# Mutating a minibinder against an Akkermansia TetR-family regulator

The surface covered by the binder on this target, a TetR-family transcriptional regulator from Akkermansia, was mostly helical. It displayed leucine, isoleucine and valine side chains, interspersed with polar and charged groups.

Target sequence: MPKRKSTREHLLNTGAMIVGESGLRALTVRGLSLRAGTNTGSFVYHFGNREAFLTELLERWYEPLFTGIRTHANIHLPAFEKLEAILGDVMEFLLRHGQFIAQLVLDALAGEQAAIRFISGIHTRHPLVLLETIREAQQEGSVLMGDPMNILIYLVCCGGAPFILSGQLQVHDPKAARPVLDLLGSILNDPESARQRMTWALRGIRRV

Starting minibinder, 69 residues: SPAAERSFRRFLRSLRRLLRRARERGESEGTVALKTRIAAGLALLYPYFALDNPERQRAFERSARRQLS

The predicted pose of the binder on its target:
């Protein structure tokens, strides 16, 4: 129904604002419905329950990254070039969403079921595509032989881990972390520094 | 997968238990905040490294006990 799709989208947009401001644990069906100007019956009709709603919000939030990764994986290019493009998308996502990711982990630690379910399935998402692309590059002779998981760990440590660390420091206790963030934070969060680290890391595993 | 989710839930319960014990020991708010950051880091890394490997699962448990106790 067009009207119900419009109401459905309004609830999702309102929920995204609440979750982005205050994390998953701040979202209640009553609070969401009040802020959206709808009744709780409308919420139940469209989503069923809070956990299903939060699950859909997280999938919607993640979808742009996964769509971009699939696009790169399906282009007819050498696997090393696909690997570079996919890693670029992942690094940009981590840069943009590092603070939300840090909050999502805190929500999971606090017992939020939608966060736990989403995080527990992460290994079947972009990490799986990266592993497959690394293996393809090894078969083509463009990436060094070795355990593809170990290569993925190396790449994550060089590129993504600094953004997650910075996001954790900002979420947990910015005052206690302020001296470390002042000293290292500009480098940790700088897109040009991150791209440089990734370029060096990719050169390090290149075989040709 | 259901097994991966159960494993992660169990690890998260272990982390919560260790943080609760730190509070019960009367550790300062600053120390508990630091330990919470360490726990969050372990929770973030667990799905990447441990979900399909029992030995790595045990290594994460040992690390959590060492750092949060």
């Amino acid at each position: 129904m067009p009207k119900r799709k419009s109401t459905r989208e309004h609830l999702l947009n309102t929920g995204a604002m609440i979750v982005g401001e205050s994390g998953l644990r701040a979202l209640t069906v009553r609070g969401l419905s009040l802020r959206a100007g709808t009744n709780t019956g409308s919420f139940v009709y469209h989503f069923g329950n809070r956990e299903a709603f939060l699950t859909e919000l997280l999938e919607r939030w993640y979808e742009p990254l996964f769509t971009g990764i699939r696009t790169h994986a399906n282009i007819h290019l050498p696997a090393f070039e696909k690997l570079e493009a996919i890693l670029g998308d992942v690094m940009e996502f981590l840069l943009r969403h590092g603070q939300f990711i840090a909050q999502l982990v805190l929500d999971a630690l606090a017992g939020e079921q939608a966060a736990i379910r989403f995080i527990s399935g992460i290994h079947t998402r972009h990490p799986l595509v990266l592993l497959e692309t690394i293996r393809e590059a090894q078969q083509e002779g463009s990436v060094l032989m070795g355990d593809p998981m170990n290569i993925l760990i190396y790449l994550v440590c060089c590129g993504g881990a600094p953004f997650i660390l910075s996001g954790q420091l900002q979420v947990h206790d910015p005052k206690a972390a302020r001296p470390v963030l002042d000293l290292l934070g500009s480098i940790l969060n700088d897109p040009e520094s991150a791209r440089q680290r990734m370029t060096w890391a990719l050169r390090g595993i290149r075989r040709v | 997968s259901p097994a991966a989710e159960r494993s992660f839930r169990r690890f998260l319960r272990s982390l919560r238990r260790l943080l609760r014990r730190a509070r019960e020991r009367g550790e300062s708010e600053g120390t508990v905040a630091l330990k919470t950051r360490i726990a969050a880091g372990l929770a973030l890394l667990y799905p990447y490294f441990a979900l399909d490997n029992p030995e790595r699962q045990r290594a994460f448990e040992r690390s959590a006990r060492r750092q949060l106790s």

All structures and binding effects described here were computed, and none was tested by experiment.

In the starting model, the binder's first helix lay along the target from Ala108 to Ser120, while its second helix reached target residues including Val105, Ile122, Ile153 and His172. Each mutant was built from and compared with the baseline, the best design up to that point.

## R16F

R16F was predicted to weaken binding greatly. Arg16, in the binder's first helix, had rested against target Leu109 and hydrogen-bonded to its backbone. Phenylalanine has no side-chain donor and only grazed that leucine. Further along the helix, binder Glu5 lost its salt bridge to target Arg117, binder Phe8 its contact with Ile116, and binder Arg9 its hydrogen bond to Gln113, suggesting that Arg16 helped seat the whole helix. The starting design remained the baseline.

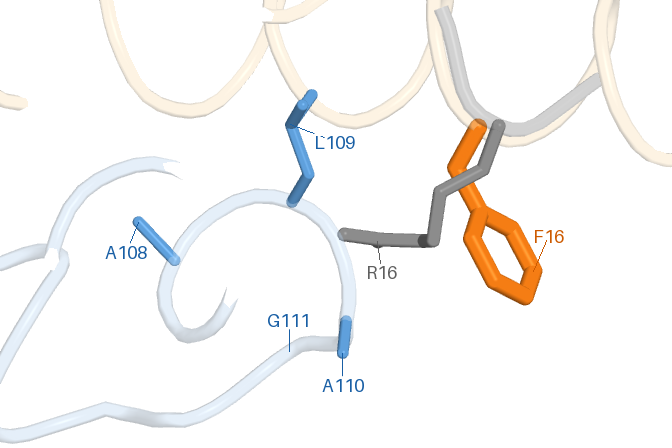
R16F is shown with the old side chain in gray, the new one in orange, and target Ala108, Leu109, Ala110 and Gly111 in blue. Throughout, dashed lines are the polar contacts of just the one model drawn; the description keeps to bonds found in a majority of the models.

## F8V+A33V+L51K

The F8V+A33V+L51K mutant ranked far lower and was discarded. In the baseline, binder Phe8 lay against target Ile116, Ile119 and Ser120, second-helix Ala33 skimmed target His172, and loop residue Leu51 met target His123. The mutant could not be placed reliably on the target, so its contacts were unknown. Shrinking Phe8 may have cost hydrophobic packing, but no single mutation could be blamed.

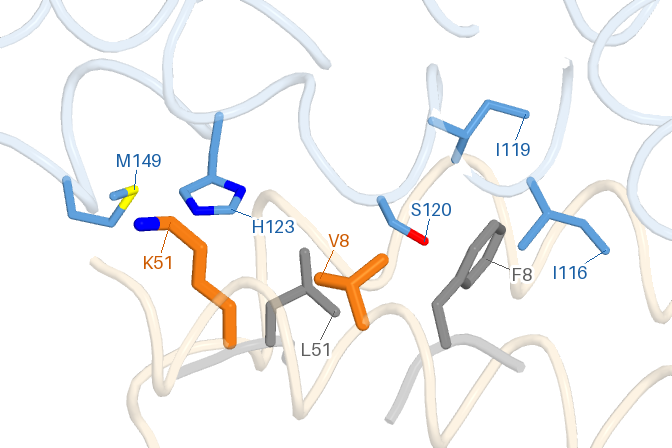
F8V and L51K are shown with target Ile116, Ile119, Ser120, His123 and Met149.

## E5A

With E5A, predicted affinity decreased sharply, and the baseline stood. Glu5, in the binder's first helix, had contacted target Arg117 and Ser120, pairing its charge with the arginine. Alanine merely brushed target Ser120 and His123. Binder Arg56 gained a salt bridge to target Asp147, but binder Arg16 lost its hydrogen bond, and binder Pro47 and Tyr48 parted from target Ile119 and Ile122, respectively. The penalty may have reflected this wider loosening more than the missing charge pair.

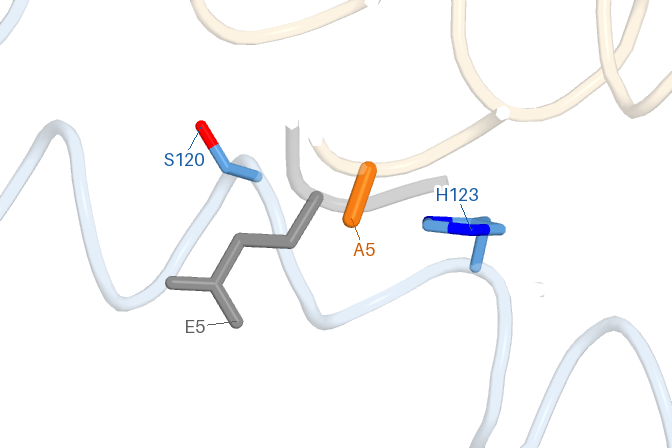
E5A is shown near target Ser120 and His123, with the old binder superimposed on the new pose.

## F8S+A33T+R37Y

F8S+A33T+R37Y underperformed in silico and was not kept. Serine at binder position 8 still touched target Ser120 but no longer reached Ile116 or Ile119, as might be expected of a small polar replacement for a ring. In the second helix, neither Thr33 nor Tyr37 made a lasting contact, whereas Arg37 had leaned on target His172. The binder's polar links to target Arg117 and Gln113 also disappeared, and new contacts with target His123 and Gly111 apparently did not compensate.

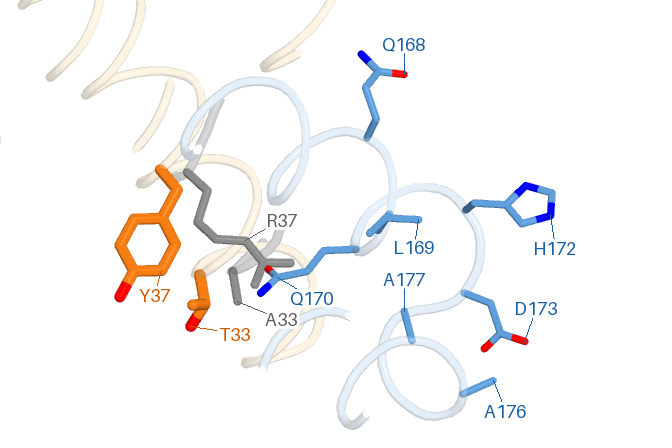
R37Y and A33T are shown beside target residues including Gln168, Leu169, His172 and Asp173.

## F8L+L15Y+R37D

F8L+L15Y+R37D was predicted to bind much more weakly and was set aside. It altered three binder contacts at once: Phe8 with target Ile116, Ile119 and Ser120, Leu15 with target Leu109, and Arg37 with target His172. No dependable bound arrangement emerged, so the effects of removing a ring, enlarging a leucine and reversing a charge could not be separated.

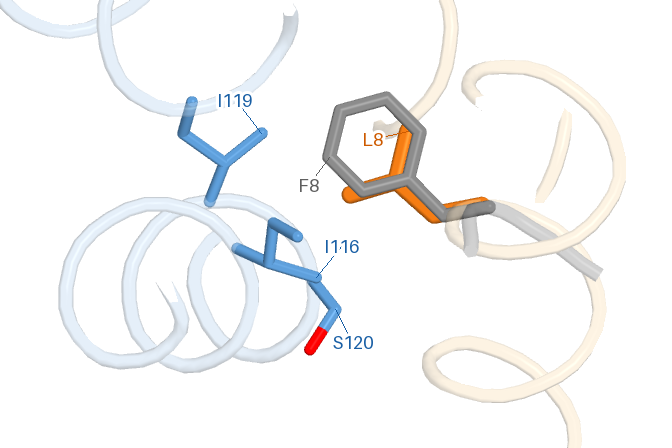
F8L is shown with target Ile116, Ile119 and Ser120.

## R16W

R16W ranked far lower than the baseline, which stayed in place. The binder's new tryptophan spread over target Leu109, Ala110 and Gly111, hydrogen-bonding to the backbone of Ala110 instead of Leu109. Yet binder Glu5, Phe8 and Arg9 lost the same interactions as with R16F. A plausible reading is that a rigid ring here disturbed the rest of the helix, whereas flexible arginine could reach the backbone without doing so.

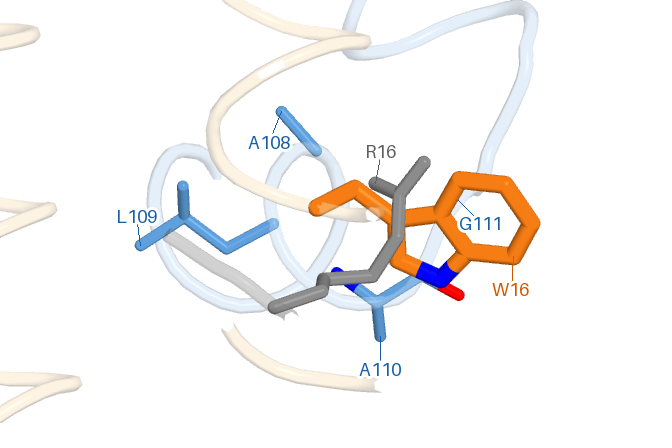
R16W is shown alongside target Ala108 through Gly111.

## R9L

Predicted affinity decreased with R9L, so it was dropped. Arg9, in the binder's first helix, had touched target Ile116 and hydrogen-bonded to Gln113, while lying near the positive charge of target Arg117. Leucine preserved the Ile116 contact and removed the possible repulsion, but gave up the hydrogen bond, which appeared to matter more.

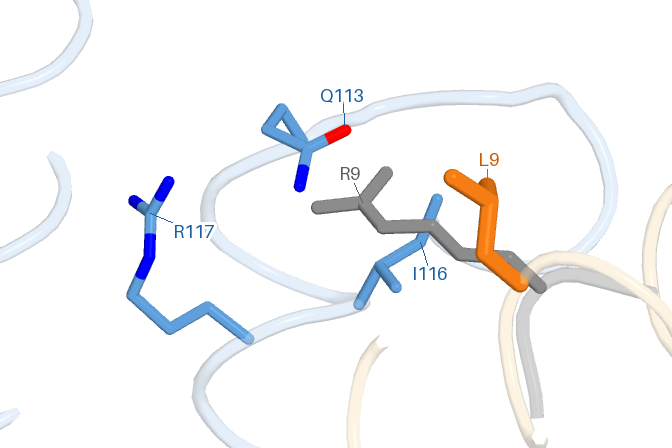
R9L is shown with target Gln113, Ile116 and Arg117.

## E5Q+R9Y+G41N

The E5Q+R9Y+G41N mutant was predicted to bind more weakly and was not adopted. Neutral Gln5 in the binder lost the salt bridge to target Arg117, and binder Tyr9 touched target Ile116 without bonding to Gln113. In the second helix, Asn41 formed a hydrogen bond to target Gln168, which glycine had hardly reached. Any benefit from it seemed outweighed by the first-helix changes.

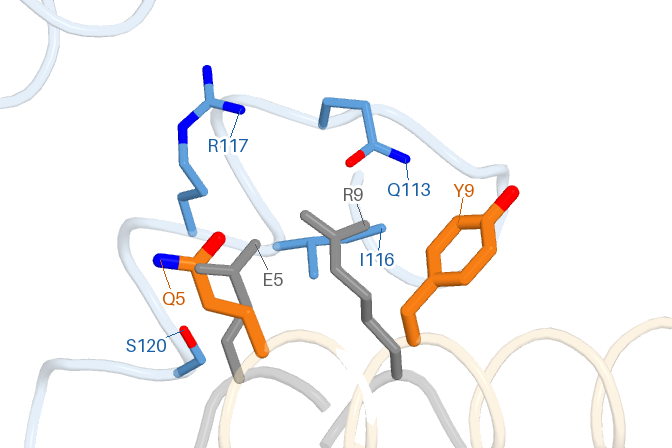
R9Y and E5Q are shown with target Gln113, Ile116, Arg117 and Ser120.

## F8M+G41Q+P47N

F8M+G41Q+P47N ranked lower, leaving the baseline unchanged. Binder Met8 retained target Ile119 and Ser120 but not Ile116, binder Gln41 only grazed target Gln168, and binder Asn47 met target Ile122 instead of Ile119. The binder also moved on the surface, gaining contact with target Val156 while losing interactions with Arg117, Gln113 and Ala108. That movement may have contributed, although it could not be traced to one mutation.

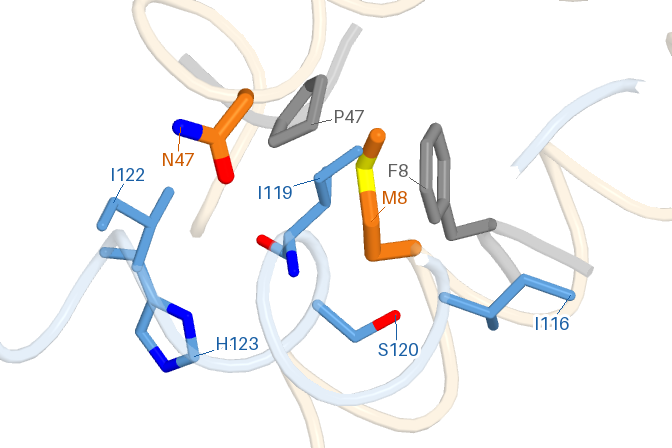
F8M and P47N are shown with target Ile116, Ile119, Ser120, Ile122 and His123.

## R9F

R9F underperformed in silico and was discarded. Like leucine and tyrosine at this binder position, phenylalanine kept contact with target Ile116 but lost the hydrogen bond to Gln113. Together, these mutants suggested that packing alone did not replace arginine's polar tip.

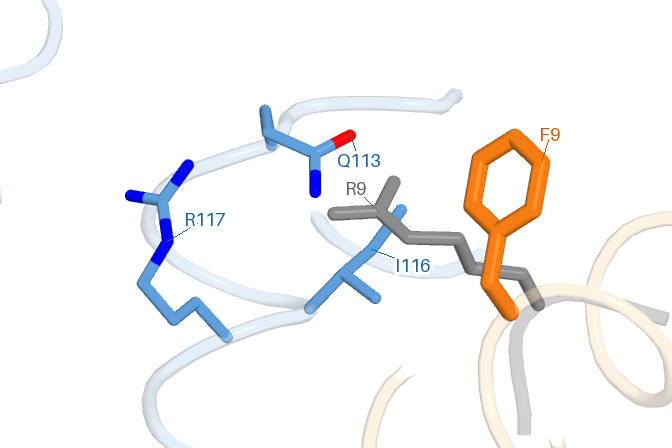
R9F is shown beside target Gln113, Ile116 and Arg117.

## L51Y

L51Y was predicted to strengthen binding and became the new baseline. In the binder's loop, tyrosine lay against target His123, as leucine had. An aromatic ring may suit a histidine neighbor better, though the contacts did not clearly explain the gain. Binder Pro47 additionally reached target Ser120, while binder Glu5 lost its salt bridge to target Arg117, indicating that this pair was dispensable here.

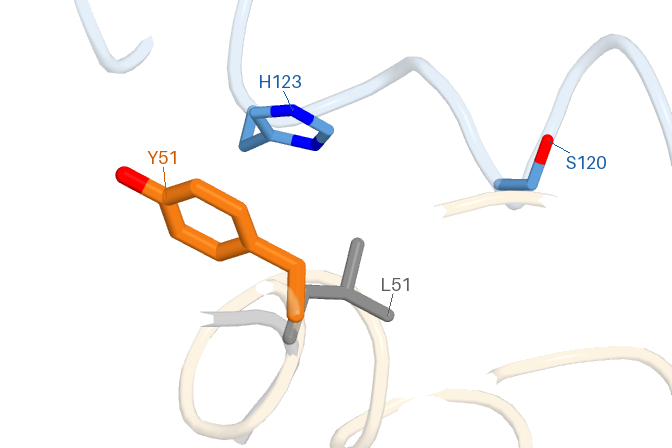
L51Y is shown with target Ser120 and His123.

## P47A

Adding P47A to the L51Y baseline increased predicted affinity, and both mutations were carried forward. Alanine in the binder's second helix kept contact with target Ile119 but not Ser120. Nearby, binder Ala40 reached target Val105, binder Tyr48 hydrogen-bonded to His126, and binder Phe49 met Leu152, although binder Arg37 left His172. Proline lacks the backbone amide hydrogen that helices use, so replacing it may have let this helix settle more favorably.

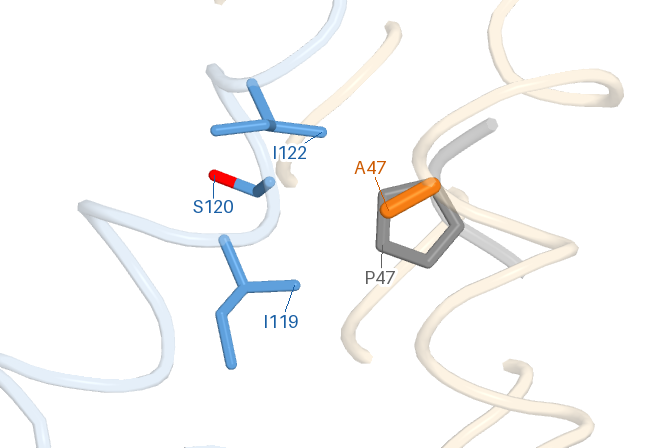
P47A is shown with target Ile119, Ser120 and Ile122.

## A43L+L45M+Y48L

A43L+L45M+Y48L outperformed the L51Y+P47A baseline in silico and replaced it. All three positions lay in the binder's second helix. Ala43 had scarcely reached target Val105, whereas leucine nestled against both Val105 and Leu109. Position 45 had no consistent target contact before or after. Binder Leu48 retained target Ile122 and Pro127 while giving up tyrosine's hydrogen bond to His126, and binder Arg16 gained a bond to the backbone of target Ala110. Fuller hydrophobic packing by Leu43 was a plausible explanation, but that mutation was never tested alone.

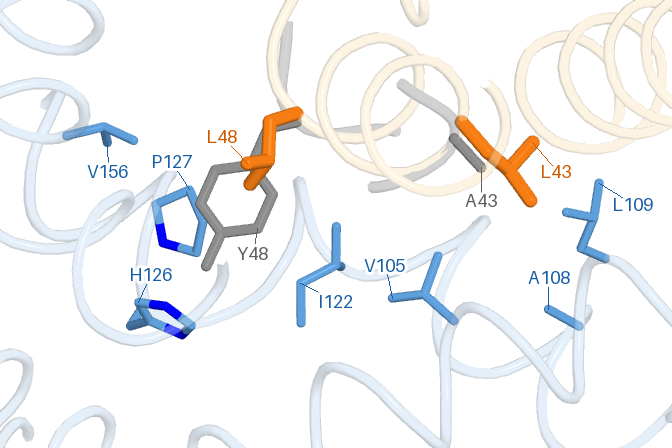
Y48L and A43L are shown with target residues including Val105, Leu109, Ile122, His126 and Pro127.

## R56L

R56L left predicted affinity essentially unchanged and was not retained. Arg56, in the binder's third helix, had formed a salt bridge with target Asp147 and touched Met149, while leucine made no persistent contact. Those interactions may have contributed little overall, perhaps because pairing charges requires shedding bound water.

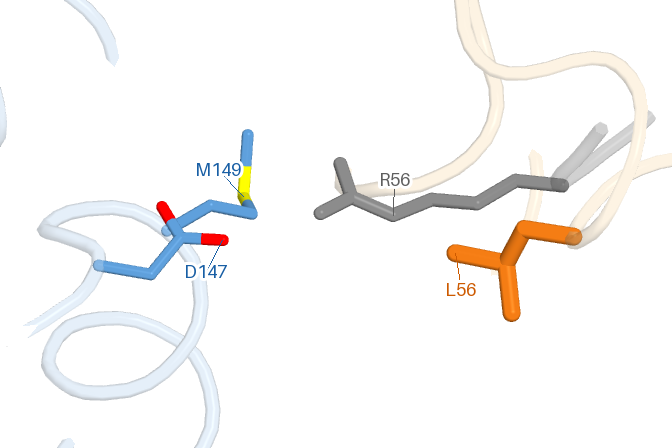
R56L is shown with target Asp147 and Met149.

## R16Q+A39Q+Y51I

R16Q+A39Q+Y51I was predicted to weaken binding, so the baseline held. Binder Gln16 kept the hydrogen bond to the backbone of target Leu109 but not that to Ala110. In the second helix, polar Gln39 only skimmed target Leu109, where alanine had sat closely. Binder Ile51 retained target His123 but exchanged Met149 for Ser120. Any of these changes could have contributed.

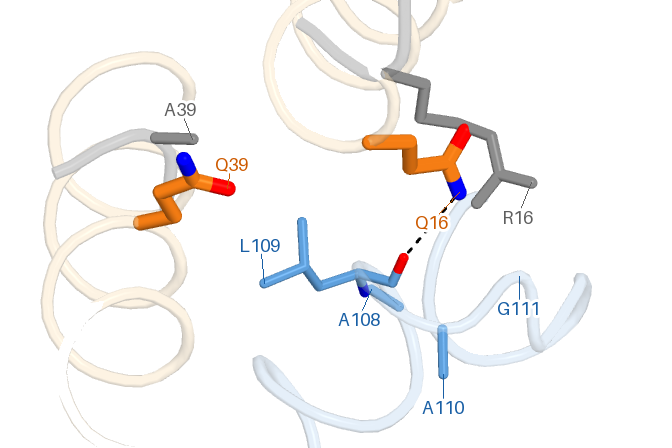
R16Q and A39Q are shown beside target Ala108 through Gly111.

## The final design and the target's preferences

The best design carried A43L+L45M+P47A+Y48L+L51Y. It was predicted to bind far more tightly than the starting minibinder, with a confidently modeled interface.

Final sequence: SPAAERSFRRFLRSLRRLLRRARERGESEGTVALKTRIAAGLLLMYALFAYDNPERQRAFERSARRQLS

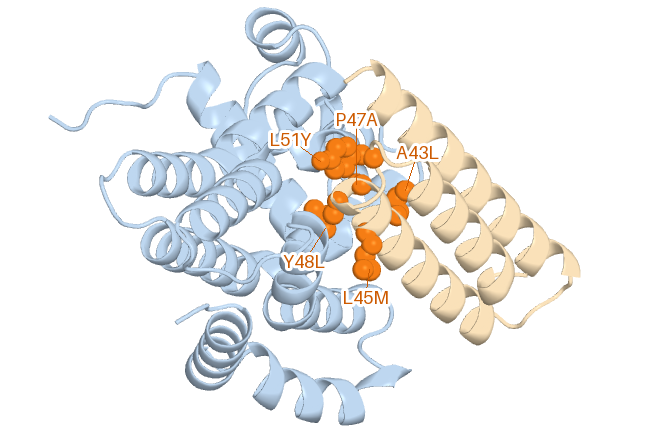
The final complex is shown with the target in pale blue, the binder in pale orange, and side chains that differ from the start as orange spheres.

The predictions favored a broad hydrophobic face on the binder. Phe8 covered target Ile116 and Ile119, while binder leucines 12, 15, 19, 43 and 44, with small Ala39, covered the patch around target Val105 and Leu109. Alanine was preferred to proline at binder position 47, Leu48 sufficed against target Ile122 and Pro127, and binder Phe49 met target Met149, Leu152, Ile153 and Val156. Tyrosine was preferred to leucine at binder position 51, beside target His123.

Among polar residues, the predictions favored arginine at binder positions 9 and 16, donating hydrogen bonds to target Gln113 and to the backbone of Leu109 and Ala110, respectively. Salt bridges appeared less important, although glutamate was strongly preferred to alanine at binder position 5. The models argued against aromatic rings at binder position 16, hydrophobic replacements for Arg9 and, less certainly because it was never mutated alone, replacing Phe8.